The binder covers a surface of an HTH arsR-type domain-containing protein that takes in the charged N-terminal helix, a central run of short helix and loop, and a helix near the C-terminus.

Target sequence: MTEHEREDSDLVAKGRALSSPLRLRILRLCLHHARTNKEIAGLLDINPASSLHHVRTLVRTGFLEPQEGRKGKRGAKEVPYIATRTSWSTPVDDIAPVLIETFVQETRGLMPGDIDVWRLGVKFNAARQQEMMGKLRAVVEEYMRLPADDDGEATSLLIAHHRDPSAD

Starting binder: MKKYRYRKELEVYEEDGERRLKVSVYQIEDGKEELVYSNVVAGPVDDEVVRMNRRFFELAIKKAEKRNDPPSAFNNILKFPI

Folding the sequences together gives this model.
């Protein structure tokens, strides 16, 4: 296997691993807290065997890292996992449907006060549209580099800019 | 028949003691270049990350040119952390 064939195989495996709403949710659960497979399965309300399959996929592709085991409630050894943040360095194609579905899955059970929704319909020339999107990008880039606050609450933000159907 | 052509640019730099990678894709038309994709990699950047991103965009451009895809083909490549 040539160097390019190995690189391409790794790219495909990594992209496939991140093209799953369930695996993206696992990564988010493990972003700020190391969690065992049992804890992940409980938070997602799925059976532990199914969760473990996904956890193993994420470990194999480098997006989760097992940490030193700890004693469980019944004395069983439990391995916690933490997100490596390598997913934030991995380019992924065809991601929009996956992110939209992840957003739907994560928000389906929220109370009305737990989500703040804004909707904008505008008709701008290219220059004004670029200006608006540039400002939004600058805000996102500013805050994504800040360290987590020890006393902070975990929140998520999705920005989706799309062609308006009314343009038809 | 219009043929879509693209060029990638990877810029590795340091900011606040951390290595950064900016990836850009430009459409090339009649000697002019227009930016159609841009992202600053949000996670850790080492040599493997740079090689992986270089190869990924090389392949994405080859695919877009082979299929003659317009610049919107790059809209679905992930920006920012997930």
């Amino acid at each position: 296997m040539t160097e390019h064939e190995r690189e391409d195989s790794d790219l495909v495996a990594k992209g496939r691993a991140l093209s799953s709403p369930l695996r993206l949710r696992i990564l988010r659960l493990c972003l700020h807290h190391a969690r065992t497979n049992k804890e992940i399965a409980g938070l997602l309300d799925i059976n532990p065997a199914s969760s473990l399959h996904h956890v193993r996929t994420l470990v194999r592709t480098g997006f989760l890292e097992p940490q030193e085991g700890r004693k469980g409630k019944r004395g069983a050894k439990e391995v916690p996992y933490i997100a490596t943040r390598t997913s934030w360095s991995t380019p992924v194609d065809d991601i929009a449907p996956v992110l939209i579905e992840t957003f739907v899955q994560e928000t389906r059970g929220l109370m009305p006060g737990d989500i703040d929704v804004w909707r904008l319909g505008v008709k701008f020339n290219a220059a004004r549209q670029q200006e608006m999107m540039g400002k939004l990008r600058a805000v996102v880039e500013e805050y994504m580099r800040l360290p987590a606050d020890d006393d902070g609450e975990a929140t998520s933000l999705l920005i989706a800019h799309h062609r308006d159907p009314s343009a038809d | 028949m219009k043929k879509y052509r693209y060029r990638k640019e990877l810029e590795v730099y340091e900011e606040d003691g951390e290595r950064r990678l900016k990836v850009s894709v430009y459409q090339i038309e009649d000697g002019k270049e227009e930016l159609v994709y841009s992202n600053v990699v949000a996670g850790p950047v080492d040599d493997e990350v740079v090689r992986m991103n270089r190869r990924f965009f090389e392949l994405a451009i080859k695919k877009a040119e082979k299929r003659n895809d317009p610049p919107s083909a790059f809209n679905n490549i992930l920006k920012f952390p997930i």

The binder's first helix lies against target Leu11 and Pro91. The loop before that helix follows target Trp88 and Ser89, and the binder's tail passes target Val92 to Ala96 on its way to Met144 and Arg28. All structures and outcomes here are computed, with no assay behind them. Each design is made from the running best, initially the starting binder, and compared with it.

## Design 1: Y13P and N53Q

Binder Tyr13, in the first strand, grazes target Arg145. Helix residue Asn53 hydrogen bonds to the backbone of target Ser89 and rests on Pro91. If we introduce Y13P and N53Q, the prediction is steady binding.

Pro13 has no lasting contact, while Gln53 keeps both interactions, suggesting that a longer amide can do the same job. Binder Ala42 loses its backbone bond to target Trp88 at no apparent net cost. Neither substitution is kept.

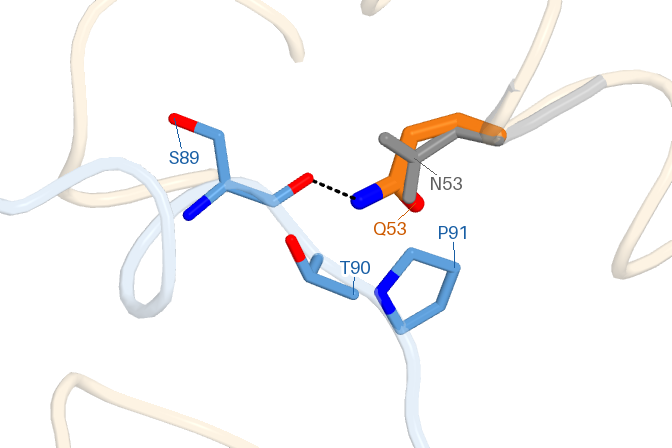
N53Q beside target Ser89, Thr90 and Pro91, with the old side chain in gray, the new one in orange and target residues in blue. Each close-up shows one of several predicted models, with close polar atoms joined by dashes; the discussion ignores those that don't recur across predictions.

## Design 2: E15Y

Binder Glu15, also in the first strand, forms a salt bridge with target Arg145. With E15Y in place, predicted binding is about the same as for the running best.

Tyr15 makes no stable contact, but the backbone of binder Val41 picks up a hydrogen bond to Arg145. The salt bridge seems dispensable or easily replaced. Glu15 stays.

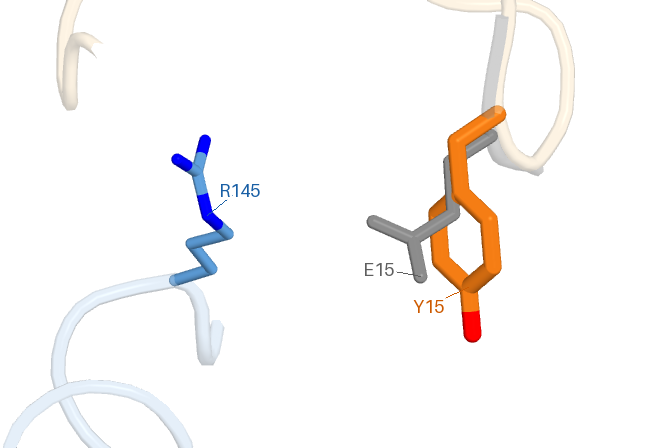
E15Y with target Arg145.

## Design 3: G43P and I77V

Binder loop residue Gly43 shares a backbone hydrogen bond with target Trp88, and Ile77 in the tail lies against target Asp93. For G43P with I77V, computed affinity declines from the running best.

Both new residues only brush the target. Proline has no amide hydrogen and restricts the backbone, and its neighbours suffer too: binder Ala42 and Pro44 lose their bonds to target Trp88 and Ser89. A distorted loop is a plausible cause, though the shorter Val77 may contribute. Both are dropped.

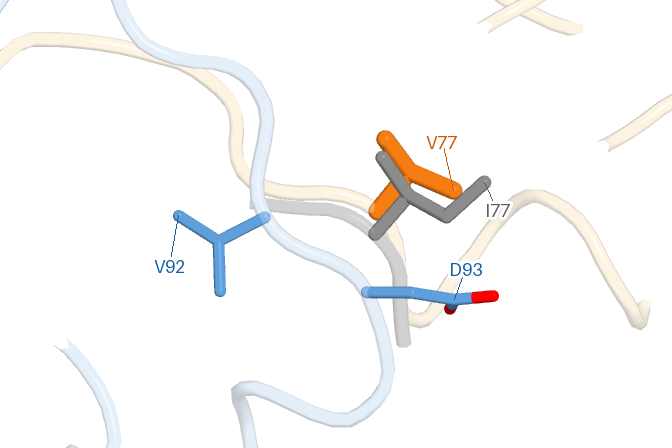
I77V beside target Val92 and Asp93.

## Design 4: R20T and F56Y

Binder Arg20, in the second strand, sits near the like charge of target Arg145. Helix residue Phe56 nestles against target Leu11, Pro91, Val92 and Asp93. With R20T and F56Y, the binder is predicted to hold the target less firmly.

Thr20 makes no lasting contact. Tyr56 hydrogen bonds to the Asp93 backbone but gives up packing against that residue and Val92. Removing a repulsion would be expected to help, so suspicion falls on a hydroxyl entering a largely nonpolar site, although the pair is not separated. Neither is kept.

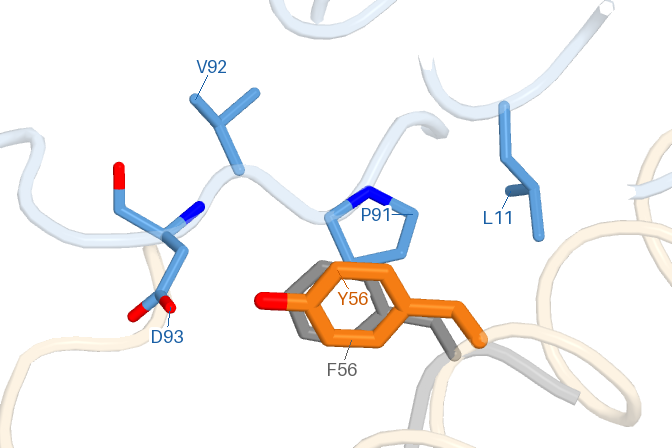
F56Y among target Leu11, Pro91, Val92 and Asp93.

## Design 5: R55N and I82V

Binder helix residue Arg55 lies along target His4 and Leu11 and pairs with Asp8. The terminal Ile82 touches target Leu18, Leu24 and Ser87, and its backbone bonds to Arg28. If we introduce R55N and I82V, we expect looser binding.

Short, neutral Asn55 offers only a hydrogen bond to target Glu7. Val82 keeps Leu24 and Arg28 but no longer reaches the other two. Either loss of reach could explain the decline, and both are discarded.

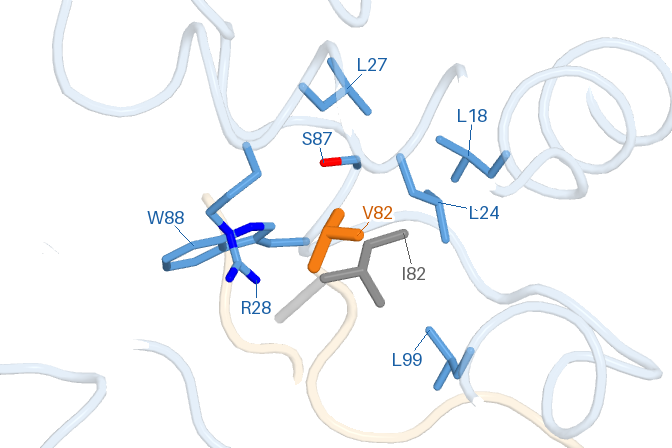
I82V with target Leu18, Leu24, Arg28, Ser87 and nearby residues.

## Design 6: R55K and F56L

Binder Arg55 and Phe56 meet at target Leu11, the arginine extending to His4 and Asp8 and the ring covering Pro91 to Asp93. With R55K and F56L in place, modelled binding is weaker than for the running best.

Lys55 keeps the salt bridge and Leu11 but loses His4, while Leu56 loses Asp93. New salt bridges elsewhere do not make up the difference. Preserving charge and hydrophobicity is apparently not enough, perhaps because the broad guanidinium and phenyl groups fit better. Both originals stay.

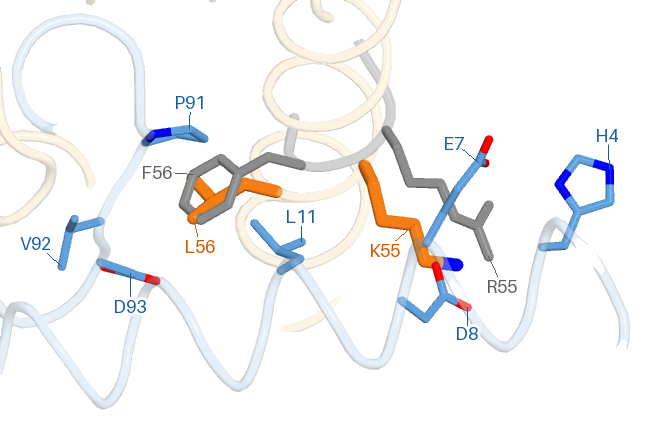
R55K and F56L against target His4, Asp8, Leu11 and Pro91 to Asp93.

## Design 7: V40W

Binder Val40, in the third strand, lightly touches target Glu141, Met144 and Arg145. For V40W, predicted affinity shows no departure from the running best.

Trp40 settles against Glu141. The large ring probably finds a polar surface with little nonpolar area to bury. Val40 is retained.

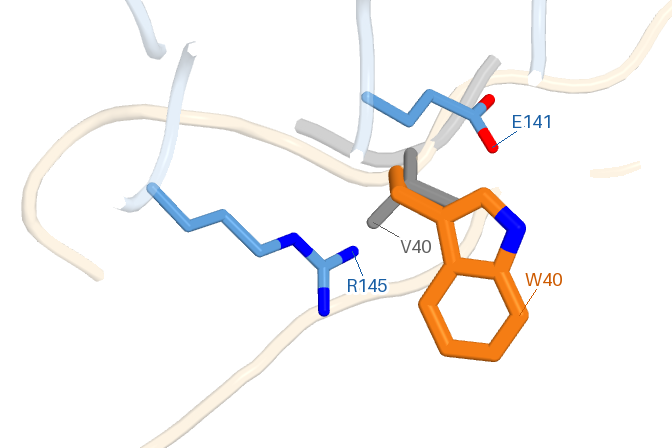
V40W near target Glu141 and Arg145.

## Design 8: N53H

Binder Asn53 bonds to the backbone of target Ser89 and contacts Pro91. With N53H, the binder is expected to hold the target just as firmly.

His53 keeps the Pro91 contact without the hydrogen bond, and binder Ala42 trades its bond to target Trp88 for one to Arg145. Asparagine, glutamine and histidine all touch Pro91, so that packing may matter more than the bond. Asn53 stays.

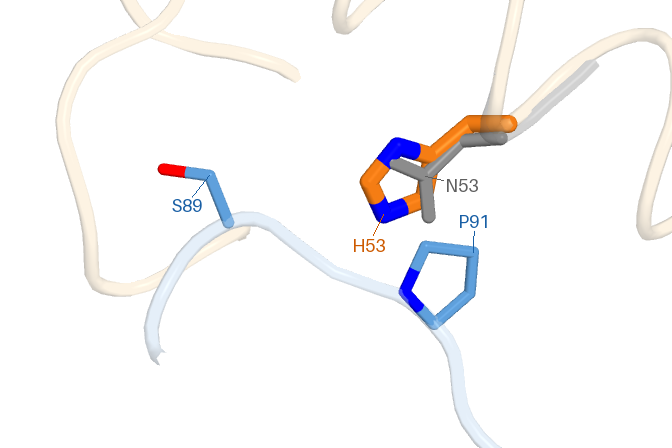
N53H beside target Ser89 and Pro91.

## Design 9: N39D and N76Y

Binder strand residue Asn39 skims target Arg137. In the tail, Asn76 rests on target Asp94 and bonds to the backbone from Asp94 to Ala96. If we introduce N39D and N76Y, computed binding holds steady.

Asp39 gains a salt bridge with Arg137, while Tyr76 keeps only the backbone bond to Asp94. A gain may offset a loss, or neither may matter much. Neither is carried forward.

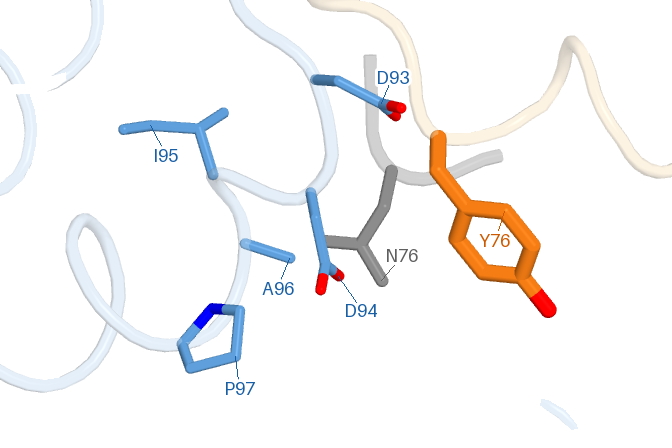
N76Y along target Asp93 to Pro97.

## Design 10: L78Y

Binder tail residue Leu78 pairs its backbone with target Val92 and sets its side chain against Val92 and Ile95. With L78Y in place, predicted binding matches the running best.

Tyr78 loses the close packing but preserves the backbone bond, which may be the more important part of this contact. Leu78 remains.

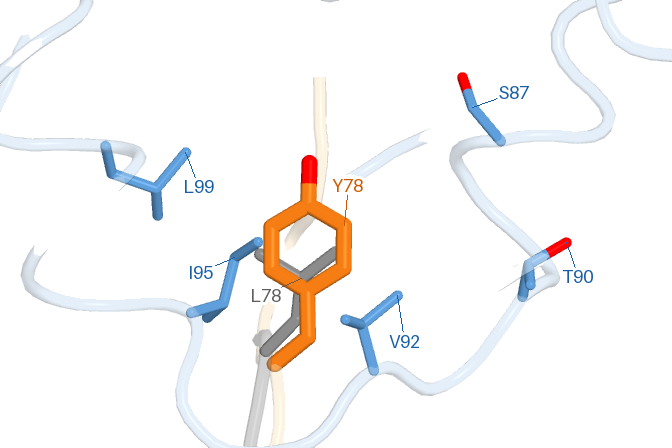
L78Y near target Val92, Ile95 and Leu99.

## Design 11: A60K

Binder Ala60, one helical turn beyond Phe56, has no lasting contact with the target. For A60K, computed affinity improves on the running best.

Lys60 lies against target Asp93 and forms a salt bridge with it. The likely benefit is a long, positive side chain reaching an acidic loop that alanine cannot, without displacing other contacts. This design becomes the running best.

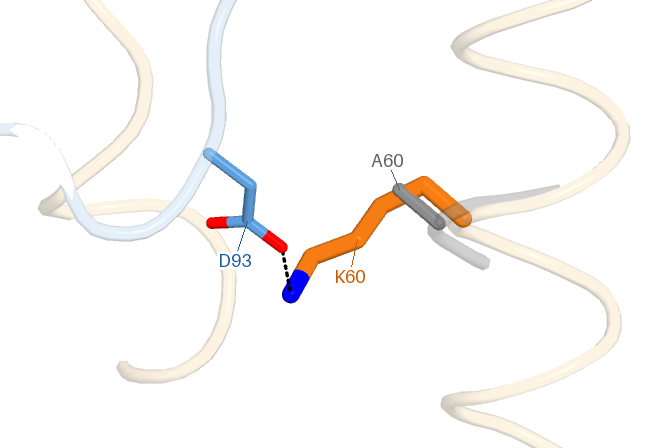
A60K with target Asp93.

## Design 12: F56Y and F57V

Binder Phe56 covers target Leu11 and Pro91 to Asp93, while its neighbour Phe57 just reaches Pro91. With F56Y and F57V, the binder is modelled to hold the target less firmly.

Val57 loses touch. Tyr56 hydrogen bonds to Asp93 but again leaves Val92, and binder Lys60 no longer packs against Asp93. Both tyrosine designs decline, suggesting a poor fit for the hydroxyl, though each carries a second substitution. Both phenylalanines stay.

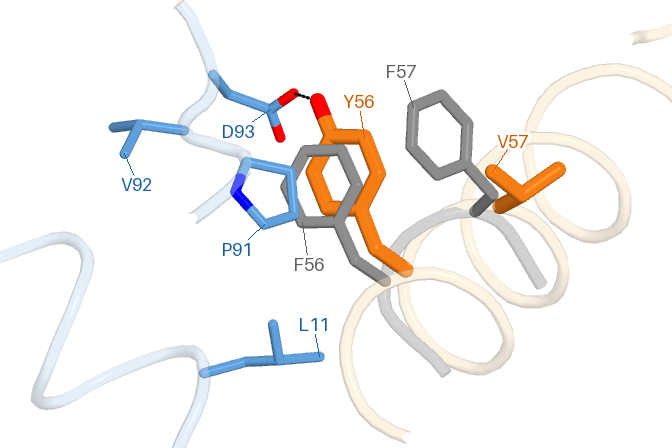
F56Y and F57V by target Leu11, Pro91, Val92 and Asp93.

## Design 13: R20K and G43E

Binder Arg20 now lies against target Arg145 despite their shared charge, and Gly43 bonds to the Trp88 backbone. If we introduce R20K and G43E, the prediction is looser binding.

Lys20 remains near Arg145, and Glu43 only grazes target Arg85 and Trp88. Binder Ala42 and Pro44 lose the same bonds as with proline at 43. Since two very different residues accompany the same disruption, the loop probably depends on glycine's small size or backbone freedom. Neither substitution is kept.

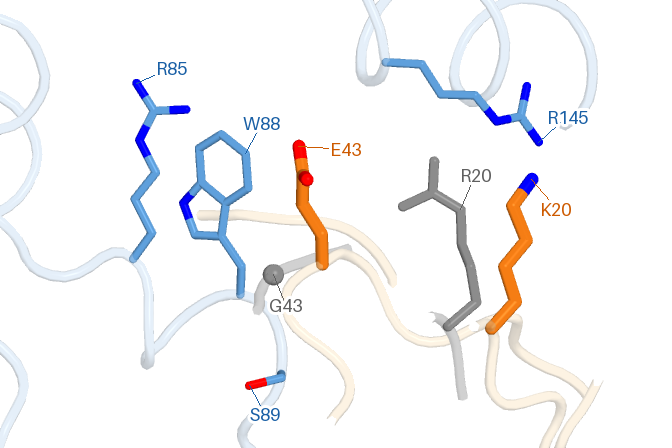
G43E and R20K with target Arg85, Trp88, Ser89 and Arg145.

## Design 14: R55N and F80Q

Binder Arg55 engages target His4, Asp8 and Leu11. In the tail, Phe80 spreads over target Arg137, Val140, Glu141 and Met144. With R55N and F80Q in place, predicted binding is weaker than for the running best.

Asn55 again bonds only to target Glu7, and Gln80 touches only Val140. An amide is probably a poor replacement for a ring on this helix face, but R55N also appears in an earlier decline, so the role of F80Q is uncertain. Both are dropped.

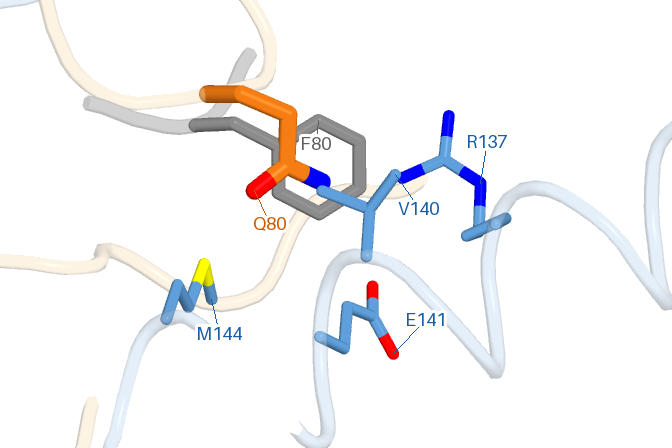
F80Q against target Arg137, Val140, Glu141 and Met144.

## Design 15: V41M and M52L

Binder loop residue Val41 touches target Ser89, and helix residue Met52 contacts target Leu11, Lys14, Thr90 and Pro91. For V41M with M52L, predicted affinity improves on the running best.

Met41 still rests on Ser89. Leu52 keeps Leu11 and Lys14 and exchanges the other two for Glu7, which binder Arg55 now also touches. The backbone bond of binder Gly43 moves from target Trp88 to Ser89. Leucine may seat the helix better, but the contacts give no clear explanation and neither substitution can be credited alone. Both join Lys60 in the running best.

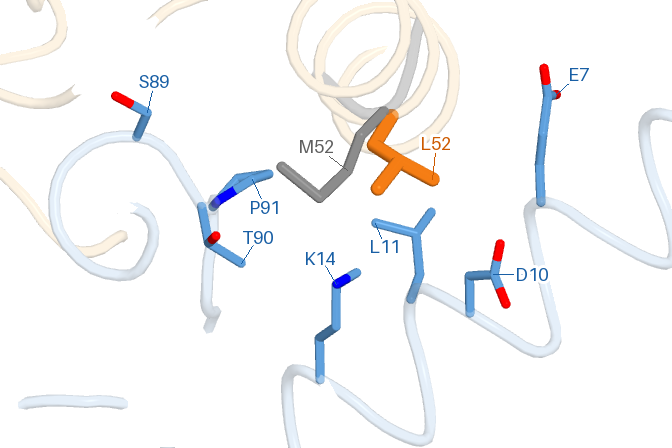
M52L among target Glu7, Leu11, Lys14, Thr90 and Pro91.

## Design 16: N76S

Binder Asn76 lies on target Asp94 and bonds along the backbone through Ala96. With N76S, the binder is predicted to hold the target just as firmly.

Ser76 keeps the backbone bond to Asp94 and adds a hydrogen bond to Asp93, giving up the rest. Tyrosine kept that same backbone bond, so side-chain identity seems secondary here. Asn76 stays.

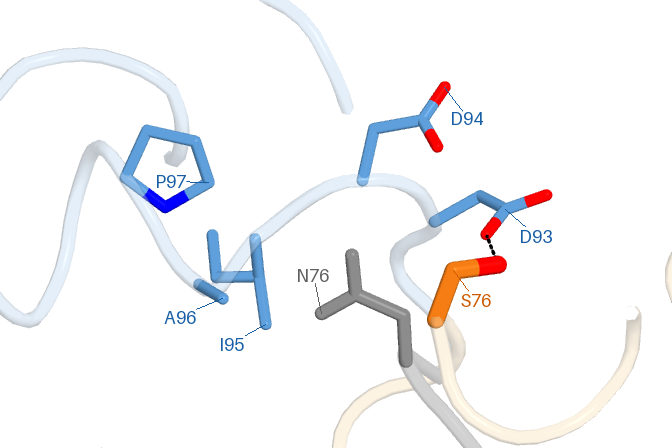
N76S along target Asp93 to Pro97.

## Design 17: E48K

Binder helix residue Glu48 sits near the like charge of target Asp10. If we introduce E48K, we expect steady binding.

Lys48 forms a salt bridge with Asp10 but comes close to target Lys14. On this mixed surface, one repulsion probably replaces another. Glu48 is retained.

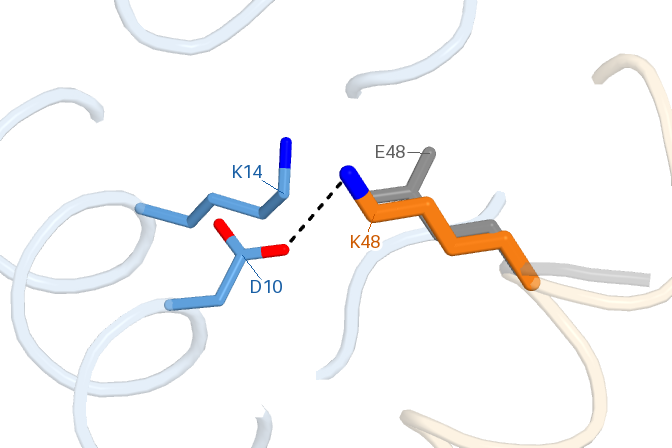
E48K with target Asp10 and Lys14.

## What the target wants

The best design overall is Design 15, which carries V41M, M52L and A60K. It is predicted to bind more tightly than the starting binder, with a confidently modelled interface.

Final binder: MKKYRYRKELEVYEEDGERRLKVSVYQIEDGKEELVYSNVMAGPVDDEVVRLNRRFFELKIKKAEKRNDPPSAFNNILKFPI

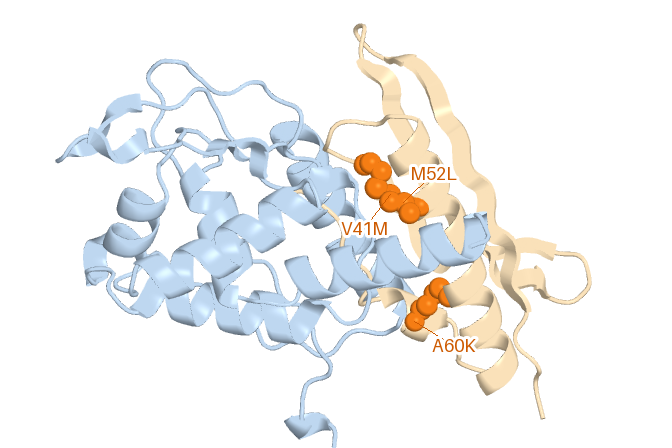
The whole final complex, with the target in pale blue, the binder in pale orange and side chains that differ from the start as orange spheres.

The predictions favor a binder helix with Phe56 over target Leu11, Pro91 and Val92, and Arg55 reaching His4 and Asp8. A long positive side chain at binder position 60, facing target Asp93, is the only gain isolated to one substitution. Leu52 against target Leu11 is favored together with Met41 beside target Ser89.

They also favor glycine at binder position 43, letting the loop bond to target Trp88 and Ser89. The tail pairs its backbone with the target at positions 76 and 78, where the side chains can vary. Large nonpolar residues appear preferable at Phe80, against target Val140 and Met144, and at Ile82, near target Arg28 and Ser87, though that evidence comes from paired substitutions.

With the same caveat, the predictions argue against replacing binder Gly43, shortening Arg55, or putting tyrosine or leucine at 56. Extra bulk at 40 and new salt bridges from 39 or 48 bring no predicted gain in the designs that carry them.